Client: How does a binder grip a surface that mixes charged side chains, small hydrophobic patches and exposed backbone? My target is an AB hydrolase-1 domain-containing protein from Mycobacterium, possibly just one domain of it, and my binder is a nanobody.

The target sequence is MISNLVLVHGGGMGAWVWDQTVAALATRTDRVRCLAVDVPGCGTKRGRDTSSLDVDDIADELVREIVAVGMEHVVVVGRS

The starting nanobody is EVQLQASGGGFVQPGGSLRLSCAASGATISTILIGWFRQAPGKEREFVSAIDSGSGSTHYYADSVKGRFTISRDNSKNTVYLQMNSLRAEDTATYYCAWLRKEGYYYSWSYWGQGTQVTVSS

Predicted starting complex, target first:
Amino acid sequence: MISNLVLVHGGGMGAWVWDQTVAALATRTDRVRCLAVDVPGCGTKRGRDTSSLDVDDIADELVREIVAVGMEHVVVVGRS
Amino acid sequence: EVQLQASGGGFVQPGGSLRLSCAASGATISTILIGWFRQAPGKEREFVSAIDSGSGSTHYYADSVKGRFTISRDNSKNTVYLQMNSLRAEDTATYYCAWLRKEGYYYSWSYWGQGTQVTVSS
Repeated sequence: MISNLVLVHGGGMGAWVWDQTVAALATRTDRVRCLAVDVPGCGTKRGRDTSSLDVDDIADELVREIVAVGMEHVVVVGRS
Repeated sequence: EVQLQASGGGFVQPGGSLRLSCAASGATISTILIGWFRQAPGKEREFVSAIDSGSGSTHYYADSVKGRFTISRDNSKNTVYLQMNSLRAEDTATYYCAWLRKEGYYYSWSYWGQGTQVTVSS
């Protein structure tokens, strides 16, 4: 059984913050896949105008990223 | 396409040593770790050791192998080694190497080869 994790960074950060956490998890099990995402305006999504985005727009973008990698039954993990 | 070839397994008496090799071929892919897992018959595959794919300065070991196994890397040959000393019967398993692949920010252990058999028996 494979666990699918979606990792969401805290403010002022990006998906890159998760590399060490994923390494720690991956050295305990091979039964996990992780997707670290950038919140709009952060990381690889820097330079975007986010002033017009609402919560539904952000959620829709996240769902599209999750679906694009073929994950189902995901657990979302966040940090502040 | 990346292909990983694990080799160096064999039959050895308790207390003996073996060195496993994991050679990579194909295109360069962004990775975090290069590592070893093992699976004995009837058991789940378990982590053994890993080395970071960048500088190679960070090494990871399962508690059951610390002090007996040493992971290392030869960048000129694109090969990772697992030196296994003081081998015990419970180390008997098929040993697999894999890469913790990072594609964008999607992470998974990938490129599992056929593995190499290690049998420790008197």

Consultant: It has to cover the hydrophobic patches while finding partners for the polar groups it buries. The structures and outcomes here are all computed, with nothing measured in an assay. Numbering is sequential along each chain, not by an antibody scheme.

The nanobody's CDR3 pairs backbone to backbone with a target strand, through Tyr105 and Tyr107. CDR1, CDR3 and framework residues also meet a target helix running through Asp19, Ala23 and Thr27, and the loop beyond it. Each mutant is compared with the baseline, the best design so far.

Client: What does Tyr107 to Thr do in CDR3?

Consultant: It is predicted to be tolerated, and the baseline stands. Tyrosine hydrogen-bonds to target Asp19 and packs against Asp19, Val22 and Cys34. Threonine keeps just the Val22 contact and the backbone bond to Cys34, so the ring appears dispensable in this case.

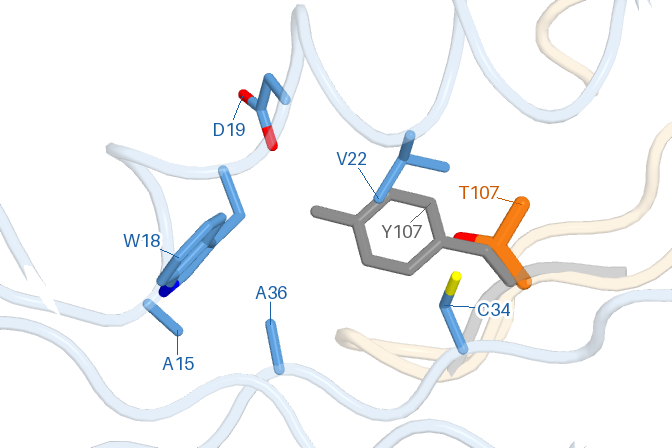
Binder Tyr107 to Thr near target Asp19, Val22 and Cys34, with the old side chain gray, the new one orange and target residues blue. The close-ups each come from a single predicted structure, whose polar contacts are dashed; the text follows the consensus of the predictions, so the two can differ.

Client: And Ile32 to Val in CDR1, with Leu100 to Pro in CDR3?

Consultant: A large predicted loss, with no reliable pose. Ile32 only grazes target Asp19 and Ala23, while Leu100 rests on Ala26. Proline could distort CDR3, but the two edits cannot be separated.

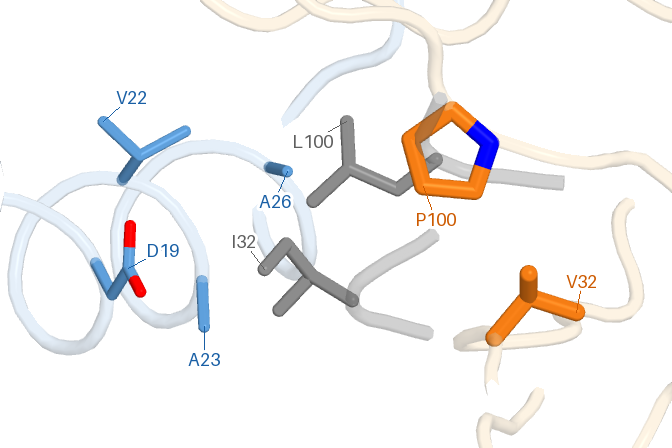
Binder Leu100 to Pro and Ile32 to Val, laid onto the earlier design's pose near target Asp19, Ala23 and Ala26.

Client: What about Tyr107 to Trp?

Consultant: That is predicted to weaken binding, and the placement becomes uncertain. The larger ring may not fit where tyrosine lies between target Asp19, Val22 and Cys34.

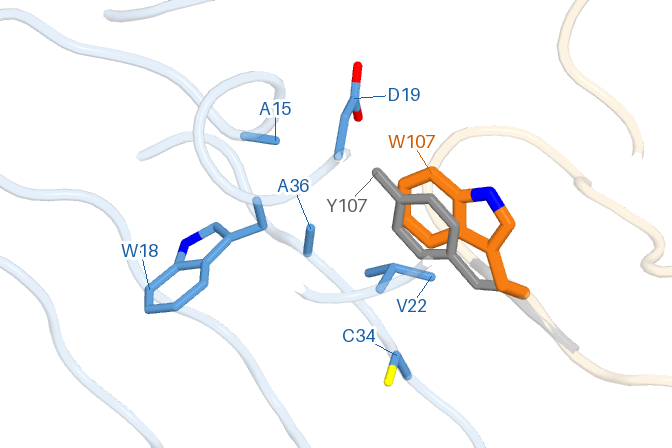
Binder Tyr107 to Trp near target Asp19, Val22 and Cys34.

Client: Tyr107 to Lys?

Consultant: It is predicted to be very damaging. Lysine could in principle pair with target Asp19, but no dependable pose emerges. Its charge may be unwelcome beside hydrophobic Val22 and Cys34.

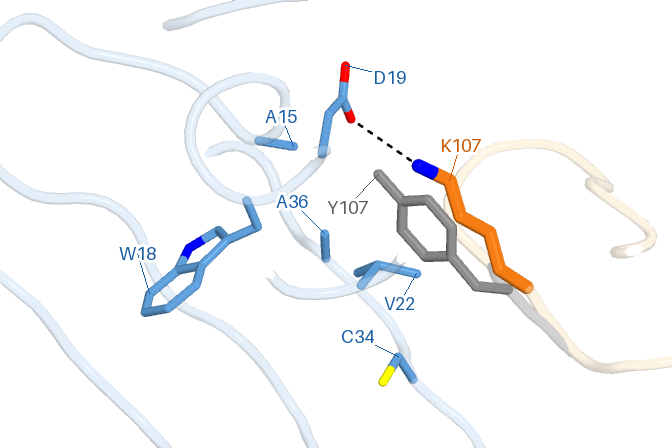
Binder Tyr107 to Lys near target Asp19, Val22 and Cys34.

Client: How does Ile32 to Ala fare with Tyr105 to Asn?

Consultant: The pair is computed to be unfavorable, and the pose is unresolved. Tyr105 covers target Ala15, Trp16 and Ala36, which small, polar asparagine probably does poorly. Trimming binder Ile32 may also contribute.

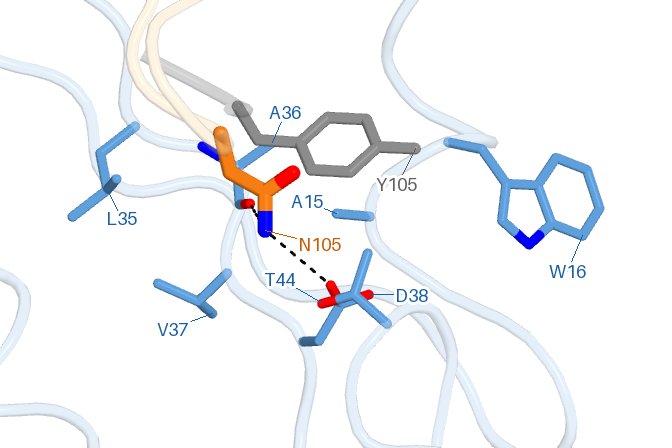
Binder Tyr105 to Asn near target Ala15, Trp16 and Ala36.

Client: Ser108 to Asp, in CDR3?

Consultant: It is predicted to strengthen binding and becomes the baseline. Serine hardly reaches target Arg33, whereas aspartate packs against it. No salt bridge appears, but the opposite charges plausibly attract. Binder Tyr107 stops packing on target Asp19, though their hydrogen bond survives.

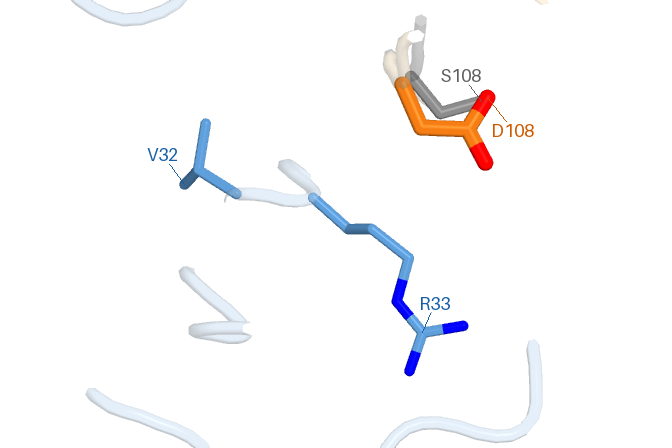
Binder Ser108 to Asp near target Val32 and Arg33.

Client: What happens with Leu33 to Arg in CDR1?

Consultant: Binding is predicted to weaken sharply, leaving no trustworthy pose. Leucine sits on target Ala23, and that small nonpolar surface probably offers little to a long, charged side chain.

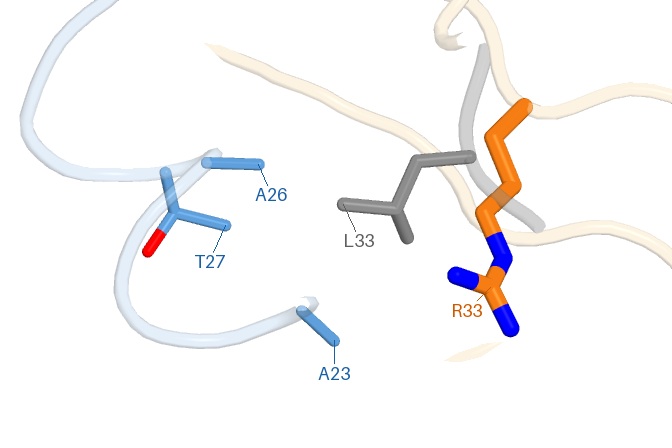
Binder Leu33 to Arg near target Ala23, Ala26 and Thr27.

Client: And Tyr107 to Phe?

Consultant: That is a predicted loss. Removing the hydroxyl removes the hydrogen bond to target Asp19, and binder Lys102 loses its salt bridge to the same residue. Packing on Cys34 goes too, while the backbone bond and Val22 contact remain. Threonine also lacks the Asp19 bond, so that alone cannot explain the outcome.

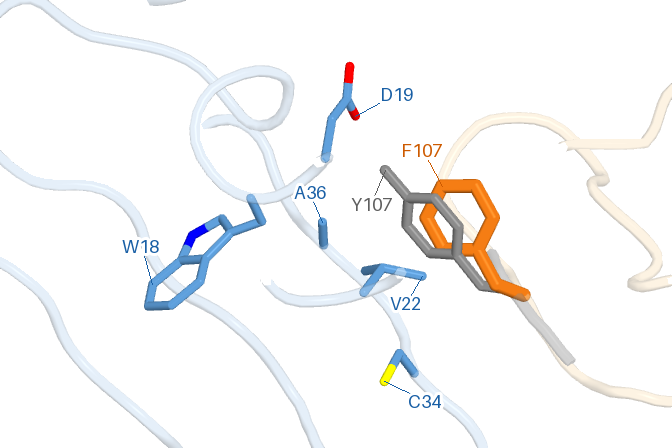
Binder Tyr107 to Phe near target Asp19, Val22 and Cys34.

Client: Next door, Tyr106 to Arg?

Consultant: It is computed to be strongly unfavorable, with no clear placement. Tyrosine lies on target Leu35, Val69 and Met71. Arginine would bring positive charge close to target Arg33, so repulsion is a likely cause.

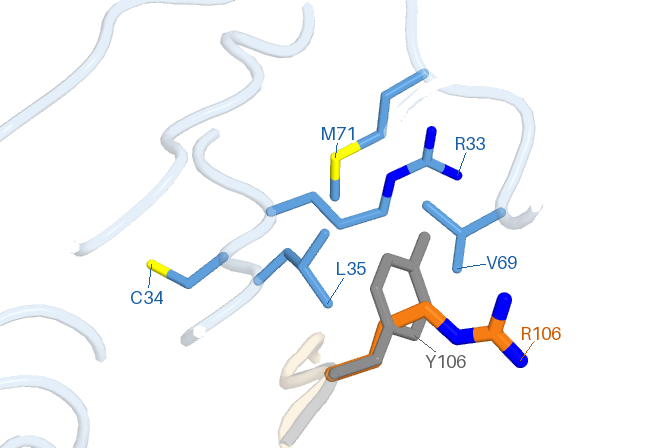
Binder Tyr106 to Arg near target Arg33, Leu35, Val69 and Met71.

Client: Tyr107 to Ser?

Consultant: Another large predicted loss, again without a settled pose. Serine lacks threonine's methyl group, which may help cover target Val22, and its branching, which suits strand geometry. That comparison is tentative, since threonine is assessed on an earlier baseline.

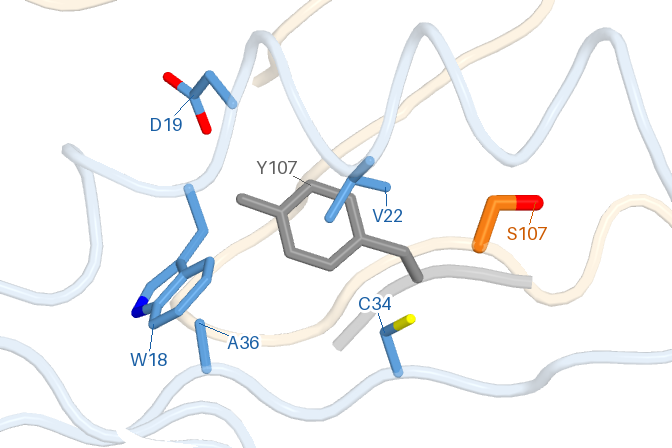
Binder Tyr107 to Ser near target Asp19, Val22 and Cys34.

Client: What of Ile32 to Tyr, together with Ser57 to Asp in CDR2?

Consultant: They are predicted to be advantageous, and both enter the baseline. Where isoleucine only brushes target Asp19, tyrosine hydrogen-bonds to its backbone and packs on Asp19 and Ala23. Binder Tyr60 also reaches Ala23, and Tyr106 hydrogen-bonds to target Arg33. Binder position 57 makes no lasting contact either way, but neither edit is isolated, so the credit stays with the pair.

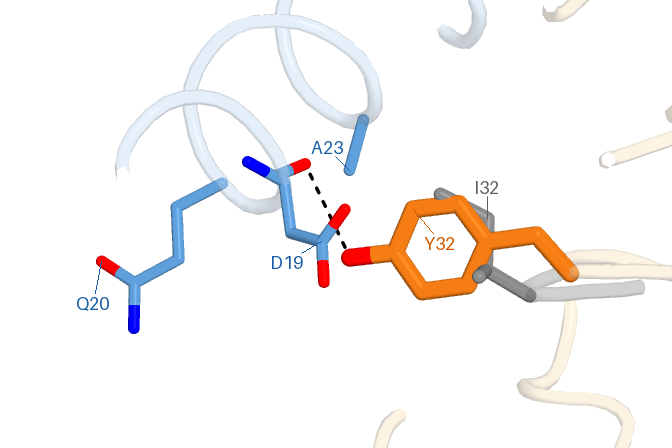
Binder Ile32 to Tyr near target Asp19, Gln20 and Ala23.

Client: Then Thr28 to Ser with Tyr32 to Leu, both in CDR1?

Consultant: These are predicted to be neutral, so neither is kept. Leucine gives up the hydrogen bond but packs on target Asp19, Val22 and Ala23, which may compensate. Binder position 28 has no stable contact before or after, and binder Glu44 loses a salt bridge to target Arg31.

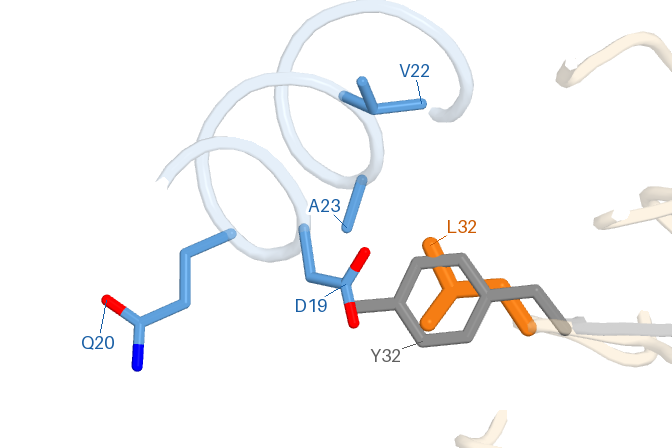
Binder Tyr32 to Leu near target Asp19, Val22 and Ala23.

Client: Asp108 to Lys?

Consultant: It is predicted to be damaging. Lysine still packs on target Arg33, but now sets positive charge against positive charge. With serine falling short of aspartate too, charge seems to matter more here than mere contact.

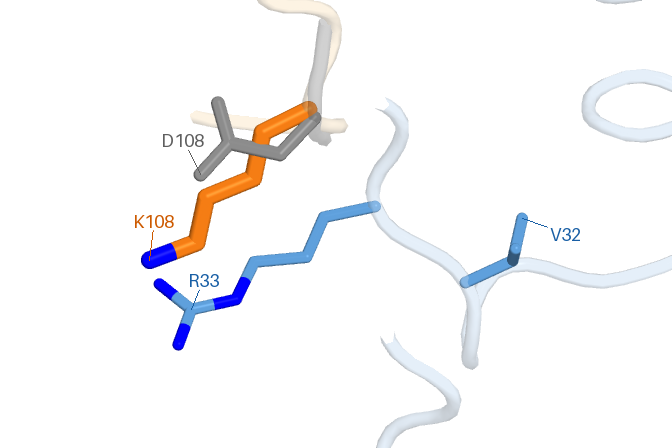
Binder Asp108 to Lys near target Val32 and Arg33.

Client: And Tyr106 to Asp?

Consultant: A predicted gain, giving a new baseline. The hydrogen bond to target Arg33 becomes a salt bridge, and the Leu35 contact stays, while those with Val69 and Met71 go. Binder Arg101 also ends up near target Arg33. The charge pairing apparently outweighs both that repulsion and the lost packing.

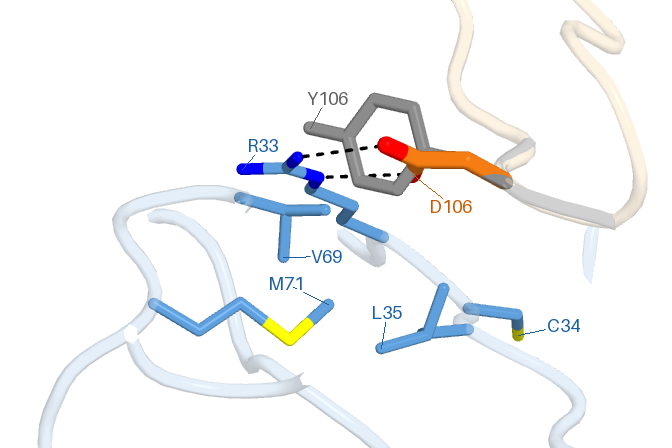
Binder Tyr106 to Asp near target Arg33, Leu35, Val69 and Met71.

Client: How about Tyr32 to Lys?

Consultant: Predicted binding is essentially unchanged, and tyrosine stays. Lysine trades the ring's packing and hydrogen bond for a salt bridge to target Asp19. Meanwhile binder Lys102 and Tyr107 lose their bonds to Asp19, so the new bridge seems only to replace existing interactions.

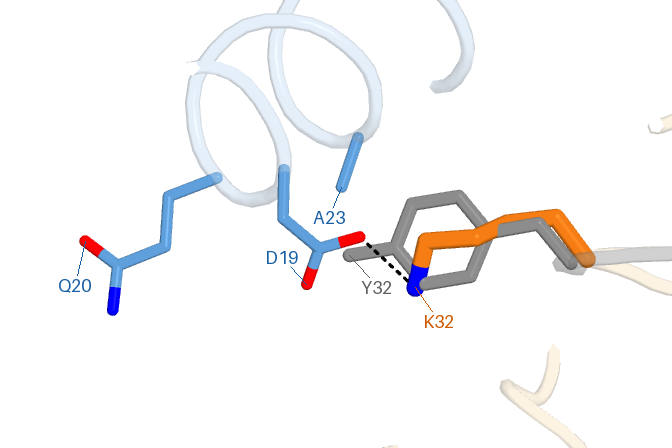
Binder Tyr32 to Lys near target Asp19, Gln20 and Ala23.

Client: What if Asp106 to Tyr is combined with Asp108 to Ser?

Consultant: Restoring those starting residues is computed to be unfavorable. Tyrosine regains target Val69 and Met71, both residues touch target Arg33, and binder Arg101 is no longer close to it. Yet the salt bridge is gone. This agrees with the predicted gain from each aspartate separately.

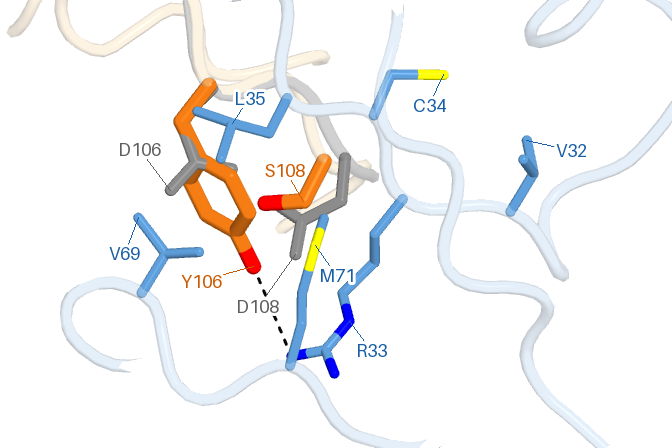
Binder Asp106 to Tyr and Asp108 to Ser near target Arg33, Leu35, Val69 and Met71.

Client: Which design comes out best?

Consultant: The one carrying Ile32 to Tyr, Ser57 to Asp, Tyr106 to Asp and Ser108 to Asp. It is a large predicted gain over the start, with a confidently modelled interface.

Its sequence is EVQLQASGGGFVQPGGSLRLSCAASGATISTYLIGWFRQAPGKEREFVSAIDSGSGDTHYYADSVKGRFTISRDNSKNTVYLQMNSLRAEDTATYYCAWLRKEGYDYDWSYWGQGTQVTVSS

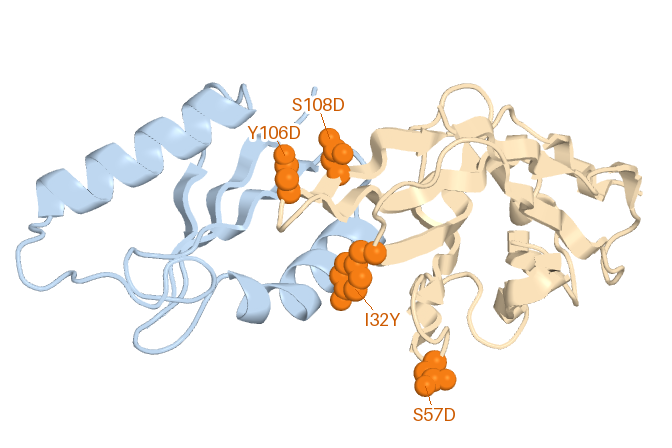
The whole final complex, with the target pale blue, the binder pale orange and side chains that differ from the start as orange spheres.

Client: So what does this target want from a binder?

Consultant: The predictions favor negative charge around target Arg33, from aspartates at binder positions 106 and 108, and disfavor positive charge at either. They favor keeping the strand pairing through binder Tyr105 and Tyr107. Threonine can substitute at 107, but Phe, Trp, Lys and Ser are best avoided.

Against the target helix, the favored design keeps hydrophobic Leu33 and Leu100, with arginine at 33 and possibly proline at 100 to be avoided. Binder position 32 is more permissive, accepting Tyr, Leu or Lys. Binder Lys102 pairs with target Asp19, while Phe37, Arg45, Trp109 and Trp112 surround target Asp30, though no mutant probes their importance.